# A nanobody against Neptunomonas YfcL

The target was the YfcL protein from Neptunomonas, possibly a single domain of it: MPKTNGDTLYNWLLQQELQGDDDRRFYSSYLLGHVSLALADTEELPEQFIERLNQGLNDAIPDDKLSEKDIEGIHALLAEGLK

The starting binder was a 120-residue nanobody (VHH): QVQLQESGGGLVQAGGSLRLSCAASGSSIRIFSMGWYRQAPGKQRELVAHSSRSIPDVYADSVKGRFTISRDNAKNTVYLQMNSLKPEDTAVYYCNALLRDSDGSRYSYWGQGTQVTVSS

The two are predicted to dock like this:
């Protein structure tokens, strides 16, 4: 089935990127890369999408040297998109 | 201010190849990631390929094995090599860059787009 929570989140993030302020656009763009990777990684097991997305974010955020504000903003936007 | 300039689009027959380029210019910038998106008439913009230091390169399912993203950090340029093109690849292709300028502000910048048309 092509429509999943991941597909819905992806499309929602695209809309946020087109209409948000600088911070929101940055956070949505950051998330889109990770969502896309997680969708690719869970193509055959879509129920694992959320777990894989969180793994990817947890692995990448320290290496990207994001501030606490950035980390909070990314997670807040993700939570909003998963509602 | 940062500017992104796409080039390399055009008309090509099915089965052909194109190489898109996106060059970032501007004072004192640090690029986190760059990617290619496309939008066909009547459809939503979709991610085609994404490159960053923090995650492996990502490709849309529809282009895997046919398209390759690459970077030339010395030129602040990202490329999209598009092989085995199909009519359904017809779209405006946009470059996007995620960056931080010298004062620490965060931006997501888009180019103006380059048309790719694949005839059957």
């Amino acid at each position: 089935m092509p429509k999943t929570n991941g597909d819905t989140l992806y499309n929602w993030l695209l809309q946020q990127e087109l209409q948000g302020d600088d911070d929101r656009r940055f956070y949505s763009s950051y998330l889109l890369g990770h969502v896309s990777l997680a969708l690719a990684d869970t193509e055959e097991l879509p129920e694992q999408f959320i777990e894989r997305l969180n793994q990817g974010l947890n692995d990448a955020i320290p290496d990207d040297k994001l501030s606490e504000k950035d980390i909070e903003g990314i997670h807040a936007l993700l939570a909003e998109g998963l509602k | 201010q940062v500017q992104l300039q796409e080039s390399g689009g055009g008309l090509v027959q099915a089965g052909g190849s194109l190489r898109l380029s996106c060059a970032a210019s501007g004072s004192s910038i640090r690029i986190f990631s760059m990617g290619w998106y496309r939008q066909a008439p009547g459809k939503q913009r979709e991610l085609v390929a994404h490159s960053s230091r923090s995650i492996p390169d990502v490709y849309a399912d529809s282009v895997k094995g046919r398209f390759t993203i690459s970077r030339d950090n010395a030129k602040n340029t990202v490329y999209l090599q598009m092989n085995s093109l199909k009519p359904e690849d017809t779209a405006v292709y946009y470059c996007n860059a995620l960056l931080r300028d010298s004062d620490g502000s965060r931006y997501s910048y888009w180019g103006q787009g380059t048309q790719v048309t694949v005839s059957s």

The site was mostly helical. It included a stretch from the target's Y10 to L37, mixing aromatic, aliphatic and charged side chains, and a second stretch from A60 to D70, with a loop at D64, K65 and L66. Numbering runs sequentially along each chain, without an antibody scheme.

All structures and binding outcomes here were computed, not measured. Each round mutated the best design so far, the reference. Initially that was the starting nanobody, which had no dependable pose and hence no assignable contacts.

## The three CDR loops

Round 1 made L98->I in CDR3, moving the side chain's branch closer to the backbone. The prediction placed it below the reference. The pose remained uncertain, leaving no contacts to explain why.

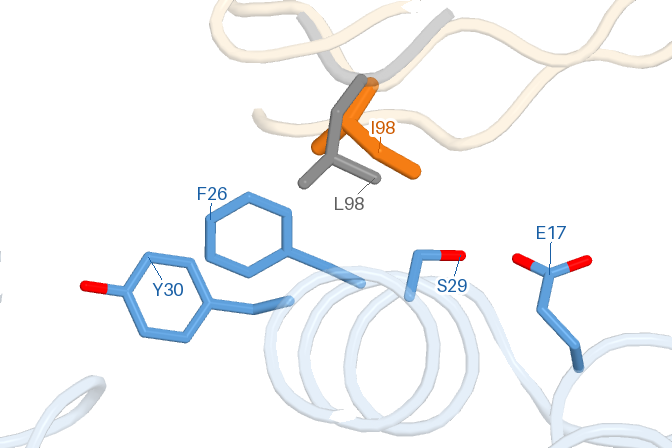
L98->I near target E17, F26, S29 and Y30, with the old side chain gray, the new one orange and target residues blue. Each close-up shows one of several predicted models, with close polar atoms joined by dashes; a bond that most other predictions lack is treated as absent in the text.

Round 2 removed a CDR2 side chain with S54->G. In this binder, the mutation reduced predicted binding. No reliable pose emerged, though glycine may have loosened the loop.

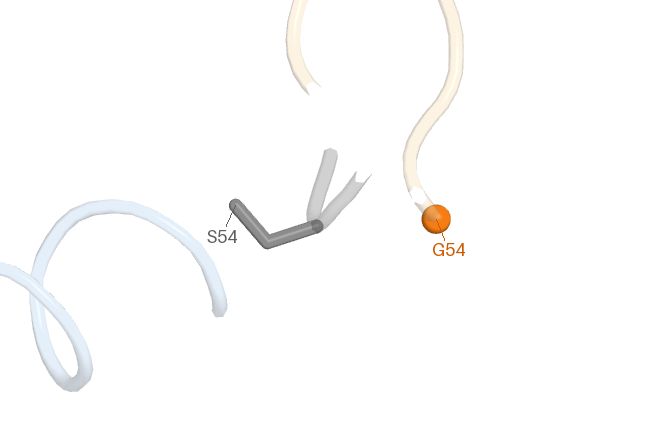
S54->G, with the old binder laid onto the new pose and no target residue close enough to draw.

Round 3 put an aromatic ring into CDR3 with S108->F. With this mutation, the complex was expected to be less stable. Its geometry again stayed unresolved.

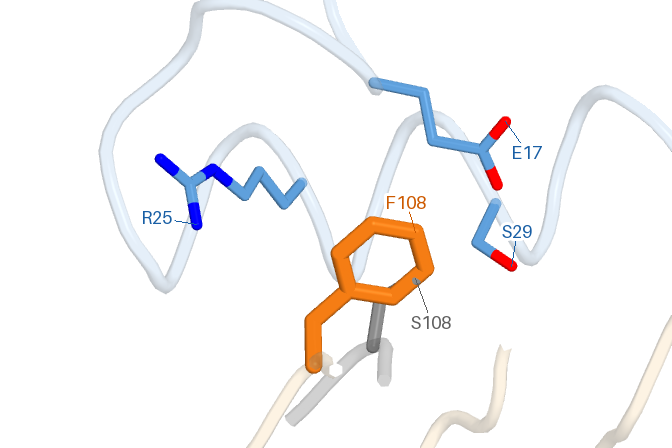
S108->F near target E17, R25 and S29.

Round 4 traded a CDR1 ring for a small polar group, F32->S. The computed verdict was weaker binding, still without a trustworthy pose.

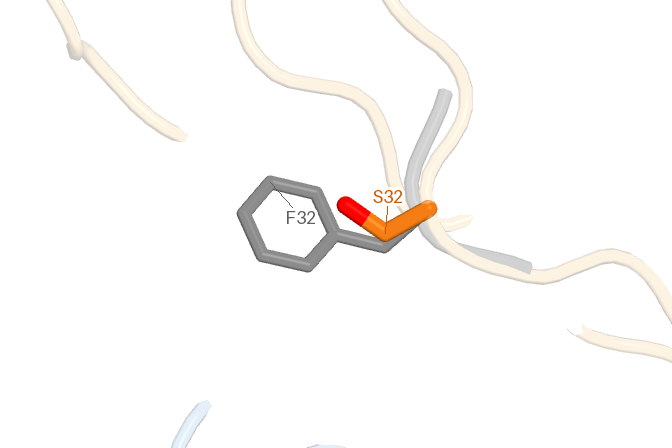
F32->S, with the old binder laid onto the new pose and no target residue close enough to draw.

Round 5 tried F32->I at the same position. The prediction put it far above the reference, and it was carried forward. A defined pose appeared, with I32 against the target's F26, Y30 and D64. I suspect a compact, branched hydrophobe fitted beside those rings, where phenylalanine was too bulky and serine offered too little.

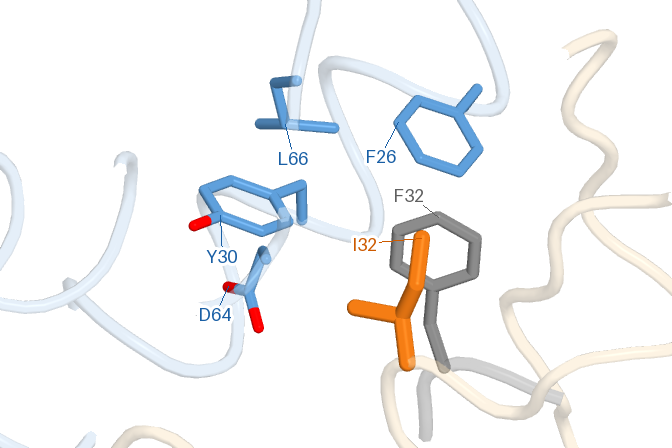
F32->I near target F26, Y30, D64 and L66.

## CDR2 and its neighbors

Round 6 made I55->E, replacing a CDR2 residue that rested on the target's H34 and L37. Predicted binding fell sharply, and the pose became unreliable. Pressing a carboxylate against a leucine probably cost both hydrophobic contact and hydration.

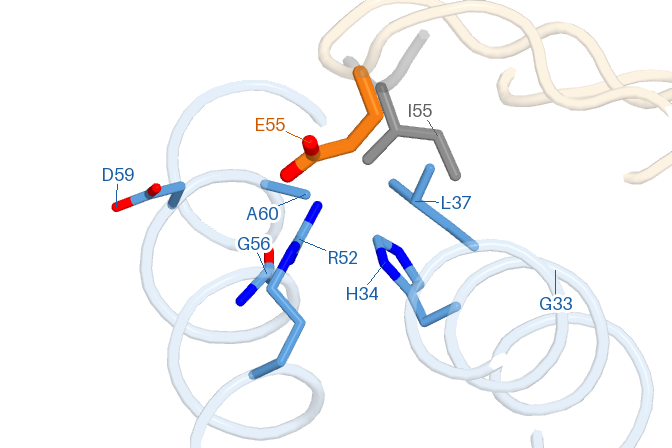
I55->E near target G33, H34, L37, R52, G56, D59 and A60.

Round 7 combined I32->L, S54->N and V58->I. On the target, I32 had touched F26, Y30 and D64; S54 had met A60 and hydrogen-bonded to D64; and V58 had covered S36 and L37. The resulting complex was expected to be much less stable, and it had no settled pose. Such conservative changes failing together suggested a close fit, but none could be singled out.

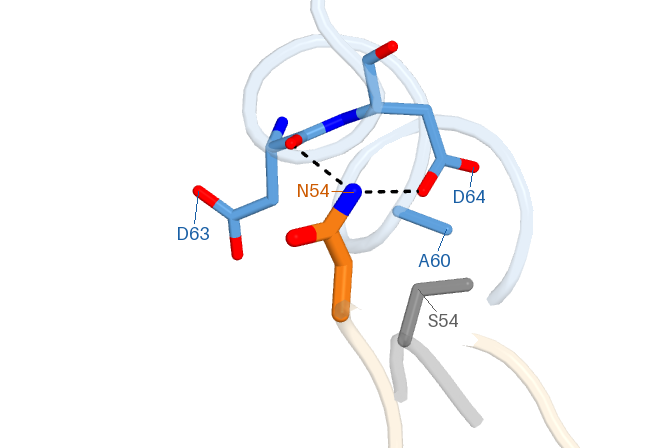
S54->N near target A60, D63 and D64.

## CDR3 and the surface around target F26

Round 8 made L99->F, enlarging a residue that only grazed the target's F26. The models suggested weaker binding. The new ring made no more contact than leucine had, so the contacts did not explain the loss.

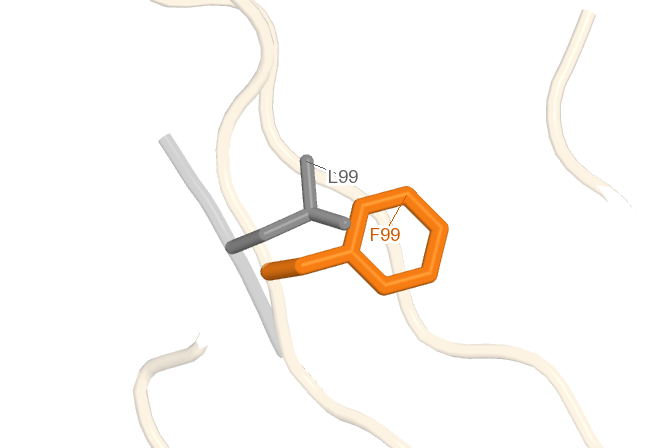
L99->F, with no target residue close enough to draw.

Round 9 made S108->L, removing a hydroxyl that hydrogen-bonded to the target's E17 and S29. It ranked far above the reference in the prediction and replaced it. L108 lay against the target's R25, F26 and S29.

The binder's framework contacts changed too. W110 lost its hydrogen bond to target E17, while Y37 gained both packing and a hydrogen bond there, and R45 bonded to the backbone of target L14. Leucine probably filled a nonpolar patch while E17 found another partner. Phenylalanine may have been too large, although it was tried before I32 was present.

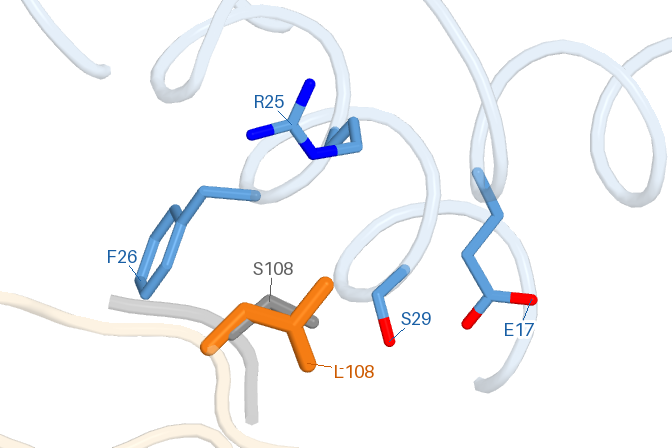
S108->L near target E17, R25, F26 and S29.

Round 10 combined I55->F, R106->K and L108->R. I55 had lain on the target's H34 and L37, and L108 on R25, F26 and S29. R106 had formed salt bridges with target D23 and D70 and packed against F26 and D70. Together, the mutations greatly reduced predicted binding and left no credible pose. Crowding at 55 and a positive charge beside target R25 were both plausible causes.

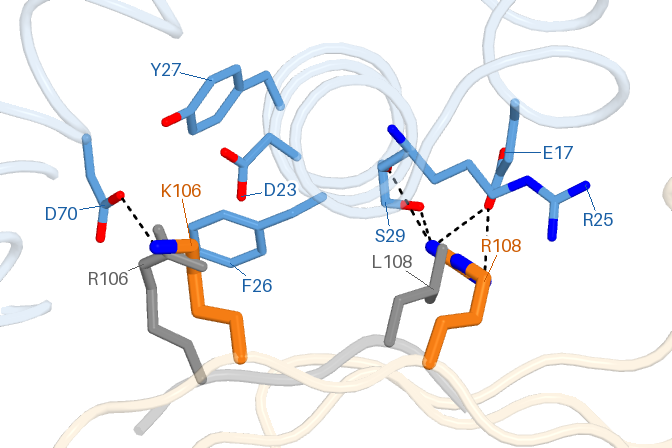
R106->K and L108->R near target E17, D23, R25, F26, Y27, S29 and D70.

Round 11 brought together S28->D, R106->K and L108->H. S28 had no lasting target contact, R106 bridged the two aspartates, and L108 occupied its patch by target F26. The modelled complex was much less stable.

D28 stayed free, K106 kept both salt bridges, and H108 touched the same residues as leucine. However, the binder's Y37 lost its packing on target E17 and L32, and R45 lost its bond to L14. The more polar histidine may have unseated the framework, though it was not tested alone.

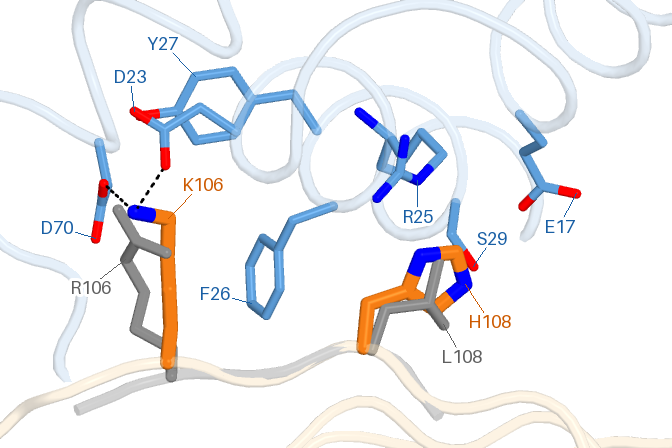
R106->K and L108->H near target E17, D23, R25, F26, Y27, S29 and D70.

Round 12 combined L98->I, Y107->K and L108->D. L98 had been nestled against the target's F26, S29 and Y30, Y107 had brushed F26, and L108 had covered R25, F26 and S29. The calculation pointed to far weaker binding, with no dependable pose. Reshaping 98 or burying a charge at 108 could each have disrupted packing around F26, but the effects could not be separated.

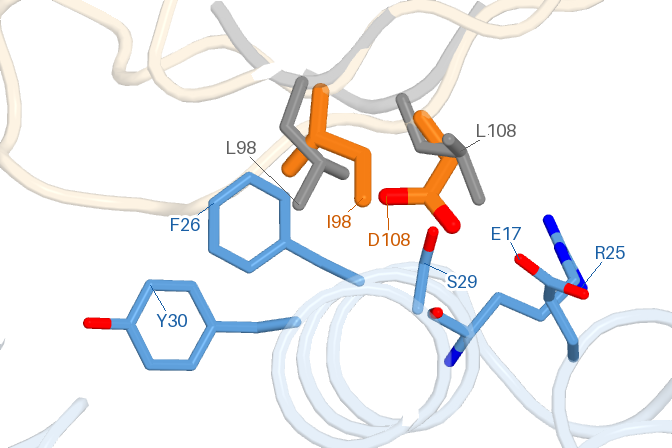
L108->D and L98->I, with the variant laid onto the earlier design's pose, near target E17, R25, F26, S29 and Y30.

## Around the target's K65 loop

Round 13 made R100->V in CDR3, where arginine had leaned on the target's K65. The prediction placed it about level with the reference, which was kept. Valine made no persistent contact, and binder L47 lost touch with target L32. The arginine's contact apparently contributed little.

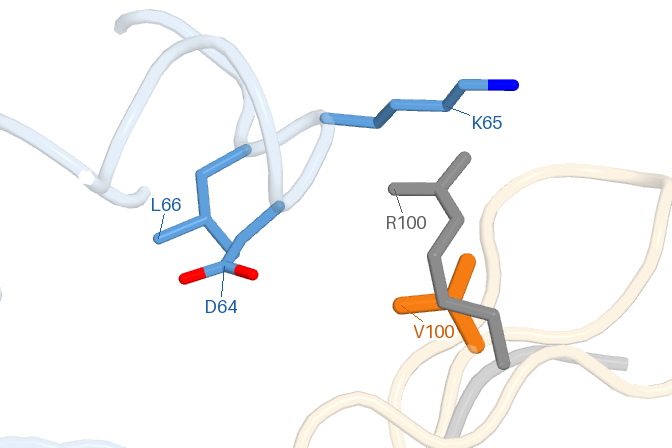
R100->V near target D64, K65 and L66.

Round 14 replaced the same K65-contacting arginine with R100->P. In this binder, proline lowered predicted binding. It only skimmed the target's F26. Binder I55 gained contact with target G33, and L108 with E17, but Y37 and L47 left target L32 and N96 lost its hydrogen bond to S29. Since valine was tolerated, proline's backbone constraint was the likelier cause.

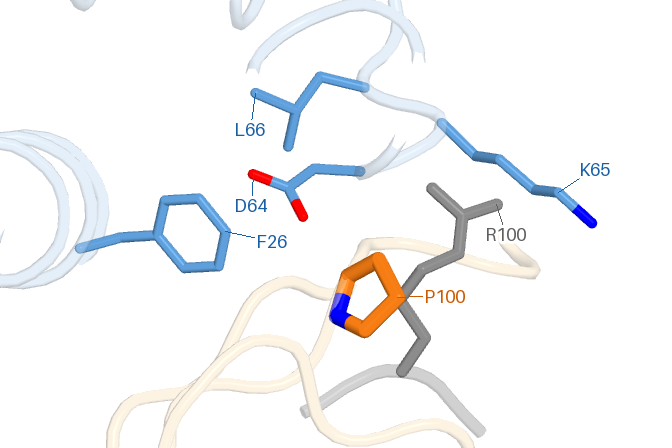
R100->P near target F26, D64, K65 and L66.

Round 15 made L99->I, again at the residue grazing target F26. The complex was expected to be about as stable as before, and the reference stayed. Isoleucine made the same marginal contact, while binder N96 lost hydrogen bonds to target E17 and S29 at little apparent cost.

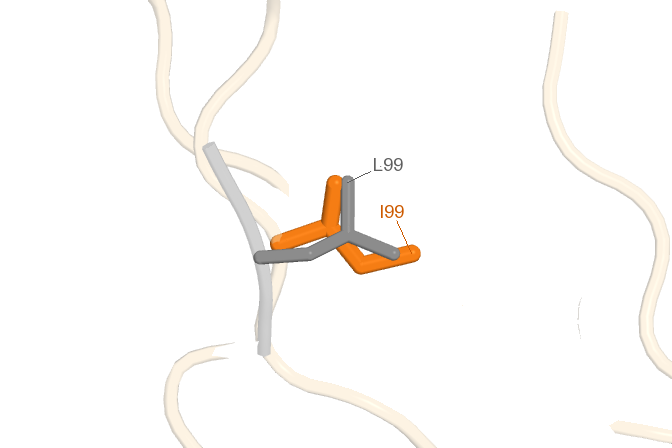
L99->I, with no target residue close enough to draw.

Round 16 combined R30->Y, D103->S and R106->K. The binder's R30 had sat near the like charge of target K65, D103 had no regular partner, and R106 bridged target D23 and D70. The models indicated stronger binding, and this became the reference.

The binder's new Y30 packed on K65, S103 stayed free, and K106 kept both salt bridges while packing against target D23, F26, Y27 and D70. Exchanging repulsion for packing at K65 was an attractive explanation, but no variant isolated it. The result also made K106 an unlikely sole cause of the losses in rounds 10 and 11.

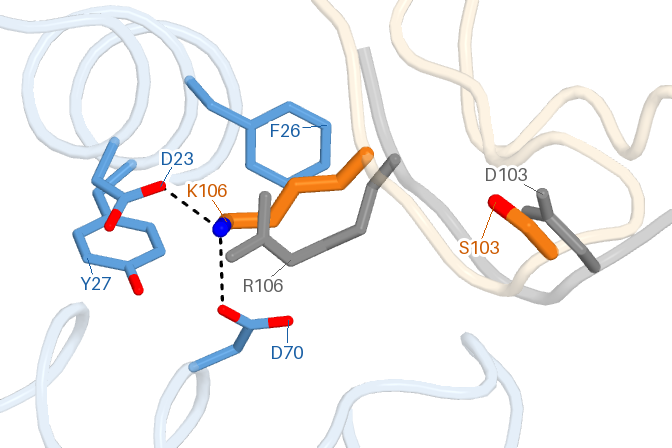
R106->K and D103->S near target D23, F26, Y27 and D70.

## The whole interface

The best design carried R30->Y, F32->I, D103->S, R106->K and S108->L, and was predicted to bind far better than the start, with a well-defined interface: QVQLQESGGGLVQAGGSLRLSCAASGSSIYIISMGWYRQAPGKQRELVAHSSRSIPDVYADSVKGRFTISRDNAKNTVYLQMNSLKPEDTAVYYCNALLRDSSGSKYLYWGQGTQVTVSS

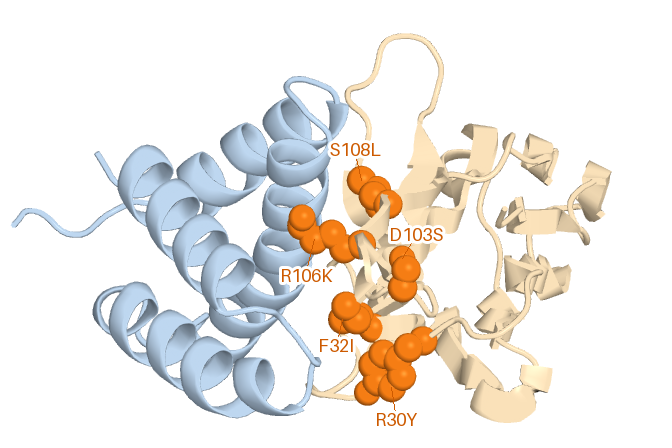
The final complex, with the target pale blue, the binder pale orange and side chains differing from the start shown as orange spheres.

The predictions favored medium-sized aliphatic side chains around the target's F26, S29 and Y30. Isoleucine at binder position 32 and leucine at 108 had the clearest support, with L98 alongside. Binder I55 and V58 provided a second hydrophobic contact at target L37.

Around these, the models favored a positive residue at 106 for target D23 and D70, a small hydrogen-bonding serine at 54 for D64 and, more tentatively, tyrosine at 30 against K65. Framework Y37, R45, L47 and W110 engaged the target's Y10–L18 helix, especially E17.

The predictions argued against charge at binder position 55, phenylalanine at 99, proline at 100 and, on evidence from combined mutations only, charged residues or histidine at 108.